# An antibody Fv against a bacterial DapH/DapD/GlmU-related protein

The binder covers a patch of loops and strands on a bacterial DapH/DapD/GlmU-related protein, where nonpolar side chains mix with histidine, threonine and lysine. All structures and binding effects here are computed, not measured.

Target: SLMGGCYAHPIVIEDNVWVGAGVHIMGGVTVGRNSVIGAGSVVTKSIPENVIAAGVPCKVIREITDEDKTGFLP

Starting Fv: VH: EVQLVQSGAEVKKPGESLKISCQSSGYDFTKSFVGWVRQMPGKGLEWMGIIFPLDSVIRYSPSFQGQVTISADKSISTAYLQWSSLKASDTAMYYCVRLDTSSDSDYFDYWGQGTLVTVSS VL: AIQLTQSPSSLSASVGDRVTITCRASQGIYDYVAWYQQKPGKAPKLLIYDADKLESGVPSRFSGSGSGTDFTLTISSLQPEDFATYYCQQWSVDGYTFGGGTKVEIK

In silico complex, binder last:
Amino acid sequence: SLMGGCYAHPIVIEDNVWVGAGVHIMGGVTVGRNSVIGAGSVVTKSIPENVIAAGVPCKVIREITDEDKTGFLP
Amino acid sequence: EVQLVQSGAEVKKPGESLKISCQSSGYDFTKSFVGWVRQMPGKGLEWMGIIFPLDSVIRYSPSFQGQVTISADKSISTAYLQWSSLKASDTAMYYCVRLDTSSDSDYFDYWGQGTLVTVSS
Amino acid sequence: AIQLTQSPSSLSASVGDRVTITCRASQGIYDYVAWYQQKPGKAPKLLIYDADKLESGVPSRFSGSGSGTDFTLTISSLQPEDFATYYCQQWSVDGYTFGGGTKVEIK
């Protein structure tokens, strides 16, 4: 909201992103398309596309692979 | 300018409690992780844990889980490291650190001056 | 957990010498390495981040290189104020690990 002189940095979640429960995403962060963010993560930096990321702070664990595309993620 | 100012040196006996502090200034305290690093006399550096002060989410190193408590008071931009019952093996220098989150890597870009804790009978 | 092995554990060198310190990770960590300098009685100071990027205010005689598992800190011309212990540090999903340190002494 711009009312009252508030200032915010938007969060951008691109297409086909899955975000687990209890994830905290800071303003100004973009989560790239197709990426998976593990539950409980604190995301303070933008996440590239096509990765699995998790943790406190949230880190890229690995790239999403053809094996992951069968609908099963580890 | 960014500063982390720690509380003064402590001399304690085994079994006593202790809470040391790290006051931050020069940046938005709630938007950067603060961590703690131990250095035992004559030894290297050991990461103990980090806290995200905005919502008090804490991650401990496995070696320190259950051994200390990390906390923060965002109203006064201060992080804390606390022991409920000190041991002689807790004798060490303790540094607070800021985790830089502005790049692709994590590194400790600002360090407090250190708090020497001496535990002896 | 990722282990960092620094070599050597100590070294002696003369002013003006080129000094090389190595840090080897037990598994690949990309360029997620920082180097710190610690003088006696002082807090560590960040020198190098992202394996090869020089922190602001750090003299240009310091440089870093490497990726994957093998990393190097180089001091191109050792100065008297470079007496210190140097630590590498990695970050990963497993947390943060420091190398054991390399103490640099003048002959």

Numbering is sequential along each chain. Binder residues and swaps carry VH or VL, and unlabelled residues are the target's. Each round builds on the current lead, initially the starting Fv.

## CDR-H2 and its neighbours

Following VH F52Y/D106N, the binder is predicted to bind about as tightly as the start, which stays the current lead. The tyrosine keeps M26 and T44 but leaves V42. The asparagine trades a salt bridge with K59 for a hydrogen bond to the P57 backbone, and the pose shifts.

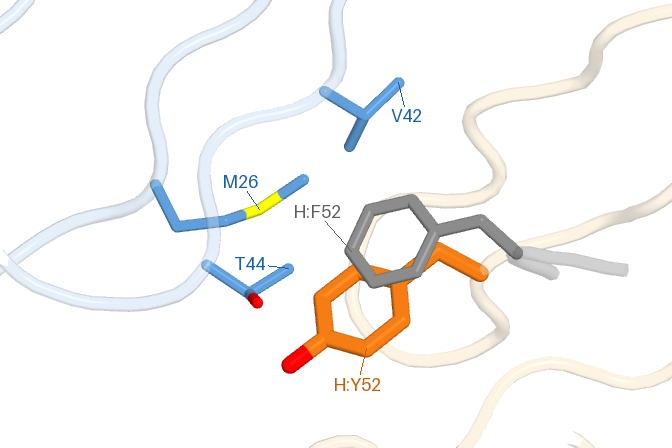
VH F52Y near M26, V42 and T44, with the old side chain gray, the new one orange and target residues blue. Here and below, any dashes link polar atoms that lie close in one sampled model; the text follows the consensus of the predictions, so the two can differ.

VH R59P/VL S92R leaves a weaker predicted binder. VH R59 had hydrogen-bonded to the V56 backbone, which proline cannot do, while VL S92 only grazed K59. The variant has no reliable pose, so the cause is uncertain.

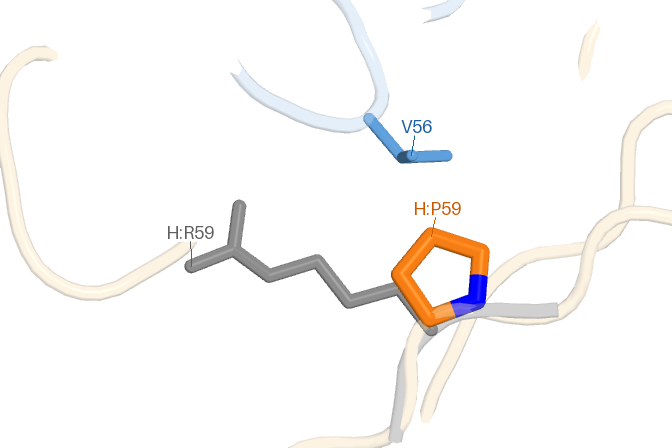
VH R59P near V56, with the variant laid onto the earlier pose.

## CDR-H3 along T44, K45 and K59

With VH L99E/D106M in place, predicted binding rises, and both swaps carry forward. The glutamate rests on P57 as the leucine did, and the methionine lies against K59 in place of the salt bridge. VH F33 gains T44 and VL Y32 gains K59, while VH R59 loses its hydrogen bond. The benefit may come from this wider resettling.

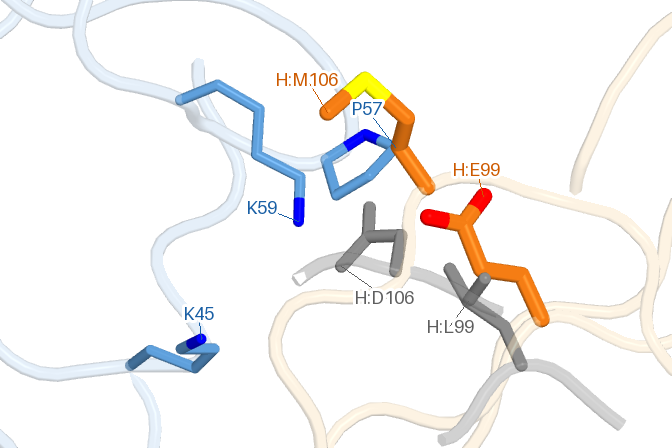
VH L99E/D106M with K45, P57 and K59.

In the presence of VH T101A/S102Q, modelled binding appears enhanced, making this the current lead. The alanine stays against T44 and adds a backbone hydrogen bond to it. The glutamine reaches M26, where the serine had no lasting contact. A closer backbone approach or the longer reach could explain the gain.

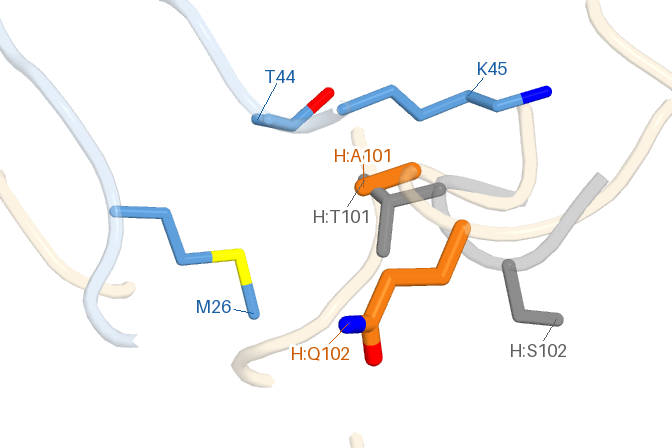
VH T101A/S102Q with M26, T44 and K45.

Following VH L54A/M106A, the binder is expected to bind more tightly, and both swaps are kept. VH position 54 has no steady contact before or after. The methionine had come to lie against K45 and P57, whereas its replacement just brushes K59. VH D104 now meets K45, so removing bulk may let the loop settle.

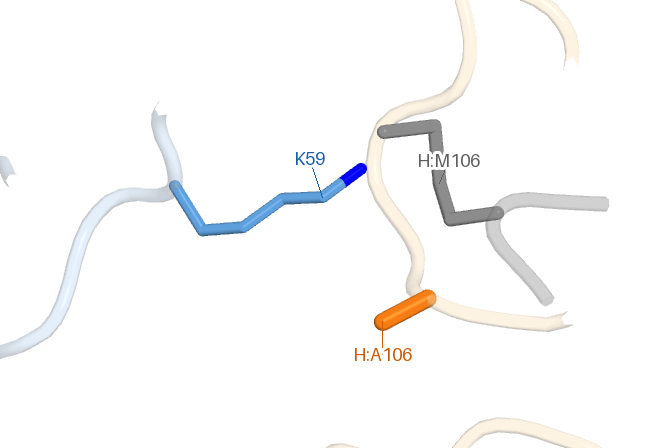
VH M106A near K59, with the old binder laid onto the new pose.

## The surface from H24 to I61

VH R59L/VL Y96L leaves a far weaker binder in prediction. The arginine had leaned on V56 and the tyrosine on P57, so both swaps disturb partners of the same target loop. No dependable pose shows which matters more.

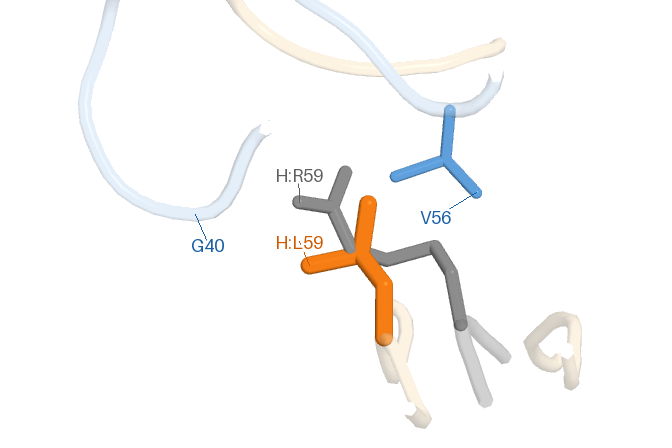
VH R59L with G40 and V56.

With VH D55I/VL I29T in place, computed binding rises, and the pair joins the current lead. The aspartate had only skimmed H24, while the isoleucine sits against H24 and M26, suggesting that this spot suits a nonpolar side chain. VL position 29 stays off the target, though an indirect contribution is possible.

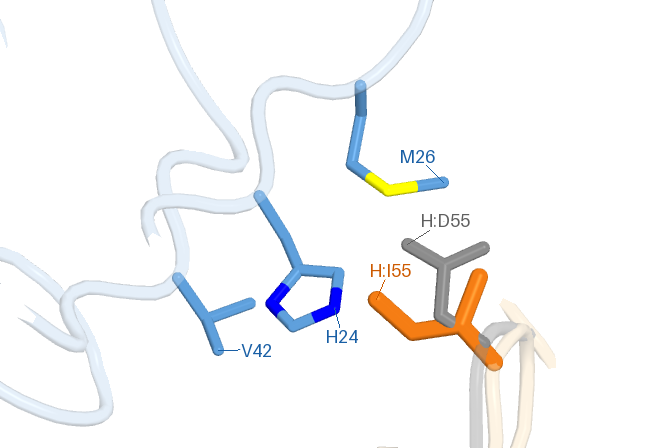
VH D55I with H24, M26 and V42.

In the presence of VL Y30F/V93T, predicted binding appears unaffected, and neither swap is kept. The ring still meets I61, and threonine, shaped much like valine, still touches A54 and I61. Removing one hydroxyl and adding another seems to matter little here.

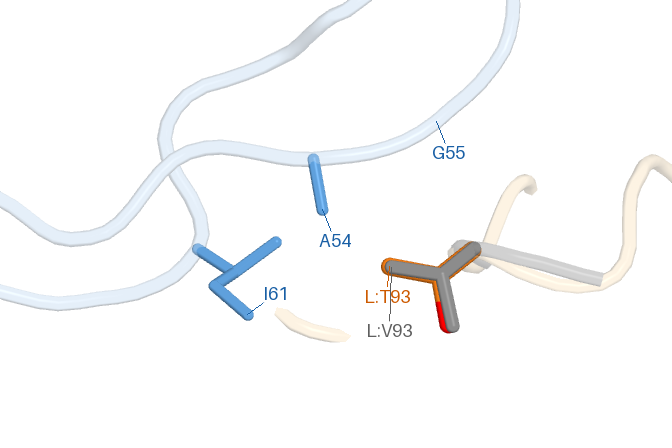
VL V93T with A54, G55 and I61.

Following VH F33V/VL Y32E, the binder is predicted to bind far less tightly. The phenylalanine had spanned V42, T44, V56 and P57, but valine reaches only P57. The tyrosine had lain along K59 and V60 and hydrogen-bonded to the V60 backbone, all of which glutamate loses. Either missing ring could account for the drop.

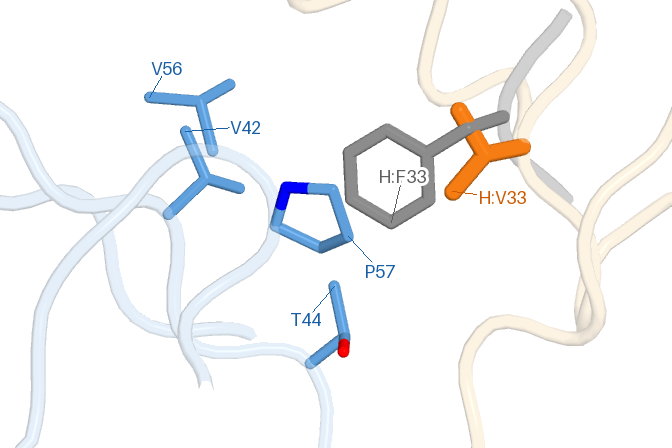
VH F33V with V42, T44, V56 and P57.

## CDR-H3 and the surrounding rings

VH Y107D/VL D31N leaves an about equally good predicted binder, and the current lead stands. Neither position holds the target before or after. VH Q102 loses a hydrogen bond to the T44 backbone at no evident cost.

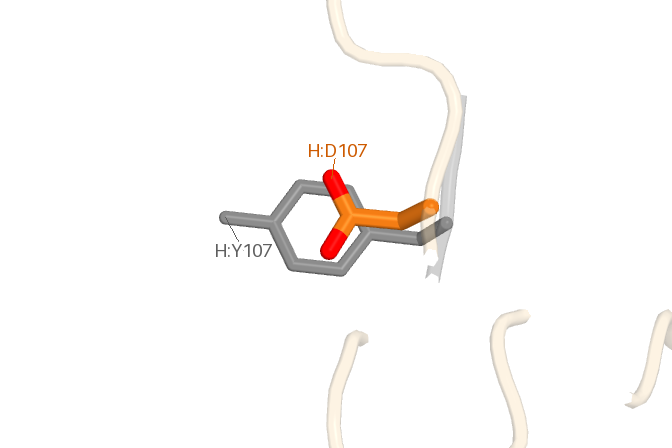
VH Y107D, with no target residue close enough to draw.

With VH F33P/R59I in place, predicted binding falls sharply. The swaps remove the ring spanning V42 to P57 and the arginine beside V56. Proline may also distort the backbone, but no trustworthy pose is available to confirm that.

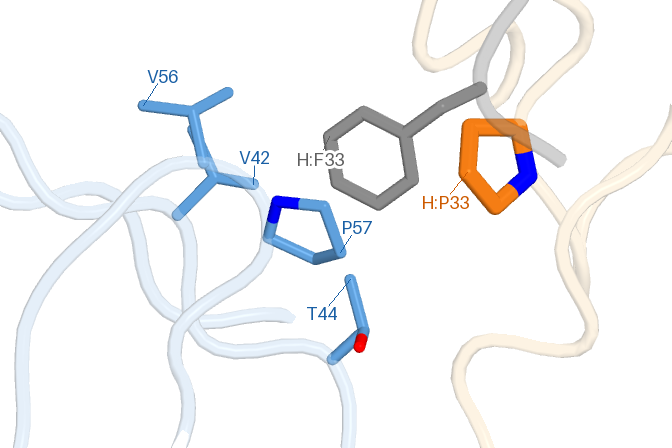
VH F33P with V42, T44, V56 and P57.

In the presence of VH D104G/VL W91A, modelled binding appears greatly diminished. Glycine gives up the aspartate's salt bridge with K45. The tryptophan had covered A54, K59 and I61, while alanine scarcely reaches K59. A charge pair and a broad nonpolar contact vanish together, so their shares are unknown.

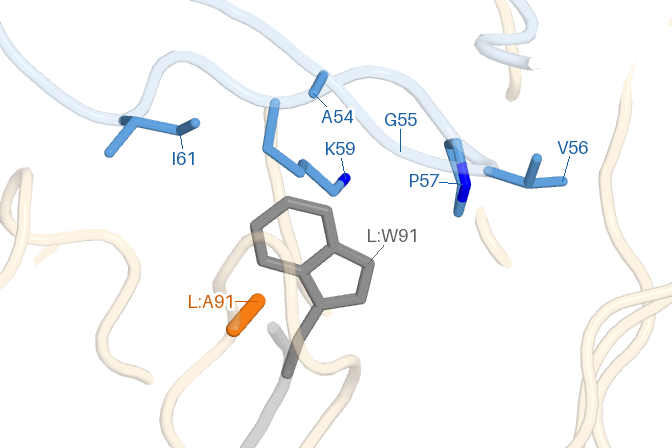
VL W91A with A54, G55, V56, P57, K59 and I61.

Following VH A54M/A101L, the binder is expected to bind less tightly. VH position 54 still only grazes M26, and the leucine retains the contact and backbone hydrogen bond with T44. The contacts do not explain the loss.

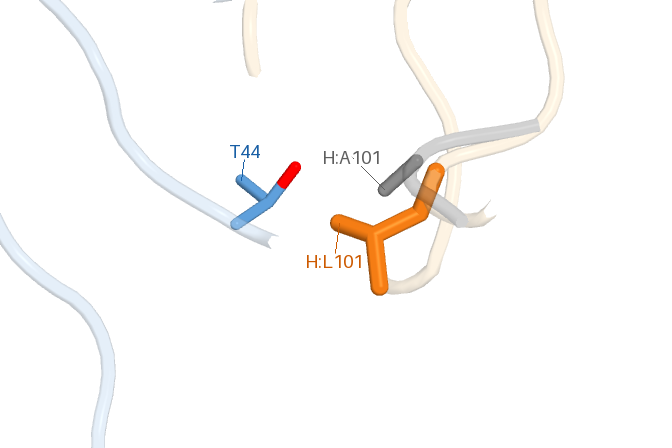
VH A101L beside T44.

VH A106L/VL Y96D leaves a weaker predicted binder. The leucine gains K45, P57 and K59, including a backbone hydrogen bond to K59. However, the aspartate abandons the tyrosine's contact with P57, and VH E99 loses the salt bridge it now makes with K59 in the current lead. Putting a charge where a ring covered proline may outweigh the gains.

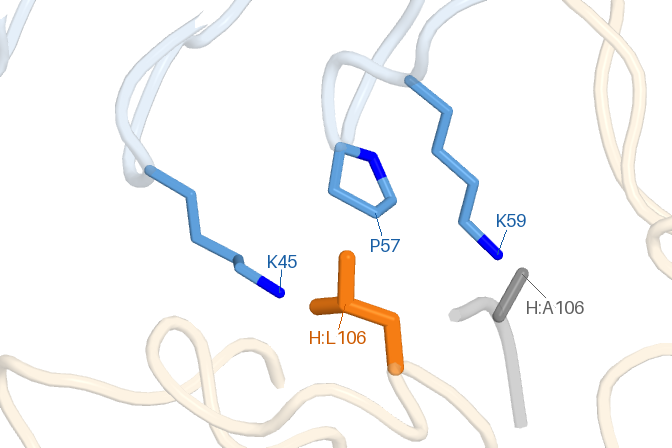
VH A106L with K45, P57 and K59, the old binder laid onto the new pose.

With VH S32A/E99V in place, computed binding stays about level, and the swaps are not kept. VH position 32 remains off the target. Valine forfeits the K59 salt bridge and just brushes P57, which suggests that this bridge is dispensable. VL Y96 also slips off P57, so losing that contact need not be costly by itself.

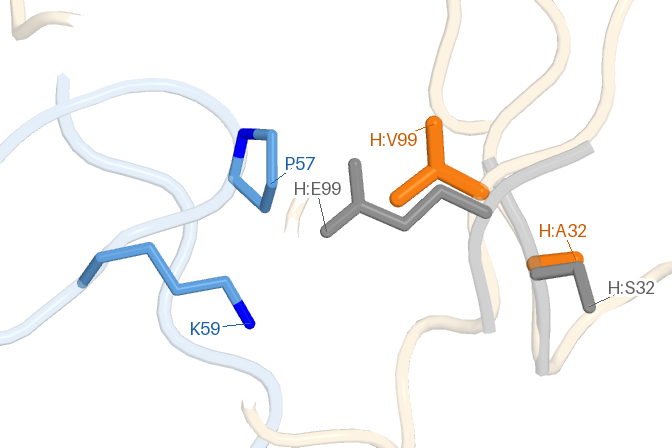
VH S32A/E99V with P57 and K59.

In the presence of VH F33Y/E99G, predicted binding appears much diminished. Tyrosine keeps only P57 from the phenylalanine's broad footprint, and glycine loses the K59 bridge. Since the previous round tolerates losing that bridge, a poorly fitting hydroxyl or glycine's flexibility is the likelier cause.

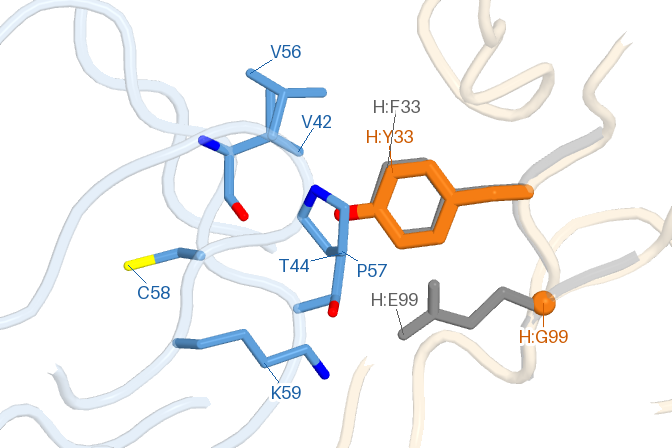
VH F33Y/E99G with V42, T44, V56, P57, C58 and K59.

## CDR-L1 and the K59 to I61 strand

Following VL Y30F/Y32N, the binder is predicted to bind far less tightly. Phenylalanine preserves the I61 contact, but asparagine loses K59, V60 and the hydrogen bond to the V60 backbone. VL Y30F is tolerated in an earlier pairing, which points to the loss of VL Y32.

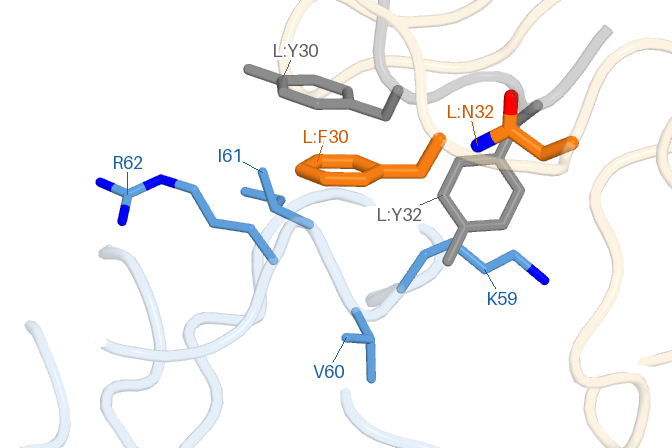
VL Y30F/Y32N with K59, V60, I61 and R62.

VH D104N/VL Y30W leaves a weaker binder in prediction. The K45 salt bridge becomes a hydrogen bond, while tryptophan stays on I61 and adds a hydrogen bond to its backbone. The lost charge is a plausible cause, consistent with the VH D104G round, though the larger ring may also carry a cost.

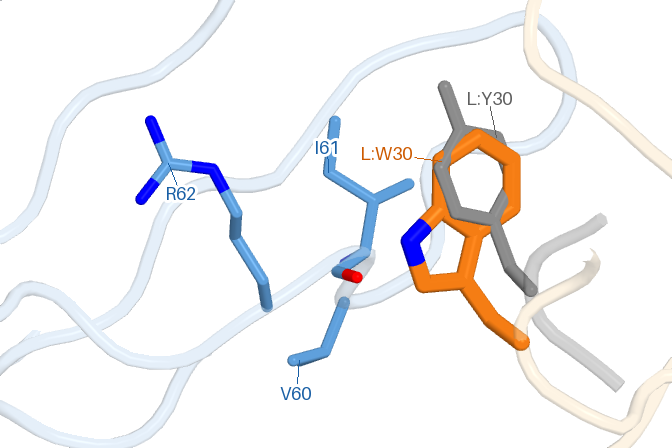
VL Y30W with V60, I61 and R62.

## The whole interface

The best design carries VH L54A/D55I/L99E/T101A/S102Q/D106A and VL I29T. It is predicted to bind far better than the start, with a confidently modelled interface.

Final Fv: VH: EVQLVQSGAEVKKPGESLKISCQSSGYDFTKSFVGWVRQMPGKGLEWMGIIFPAISVIRYSPSFQGQVTISADKSISTAYLQWSSLKASDTAMYYCVREDAQSDSAYFDYWGQGTLVTVSS VL: AIQLTQSPSSLSASVGDRVTITCRASQGTYDYVAWYQQKPGKAPKLLIYDADKLESGVPSRFSGSGSGTDFTLTISSLQPEDFATYYCQQWSVDGYTFGGGTKVEIK

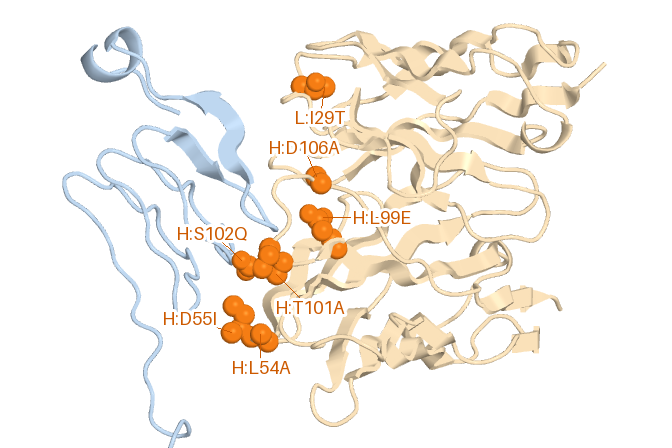
The final complex, with the target pale blue, the binder pale orange and side chains that differ from the start as orange spheres.

The predictions favor an aromatic core: VH F33 across V42, T44, V56 and P57, VL Y32 along K59 and V60, and VL W91 over A54, K59 and I61. Around it they favor nonpolar VH I55 against H24 and M26, acidic VH D104 opposite K45, and small residues at VH 101 and 106, with VH Q102 near T44. Modest changes appear tolerated at VH 52, VL 30 and VL 93, and a salt bridge to K59 seems optional.

They disfavor shrinking the core rings, adding a hydroxyl to VH F33, neutralizing VH D104, adding bulk at VH 101 or 106, and replacing VH R59 or VL Y96 beside V56 and P57. Because the swaps come in pairs, each single-position preference remains an inference.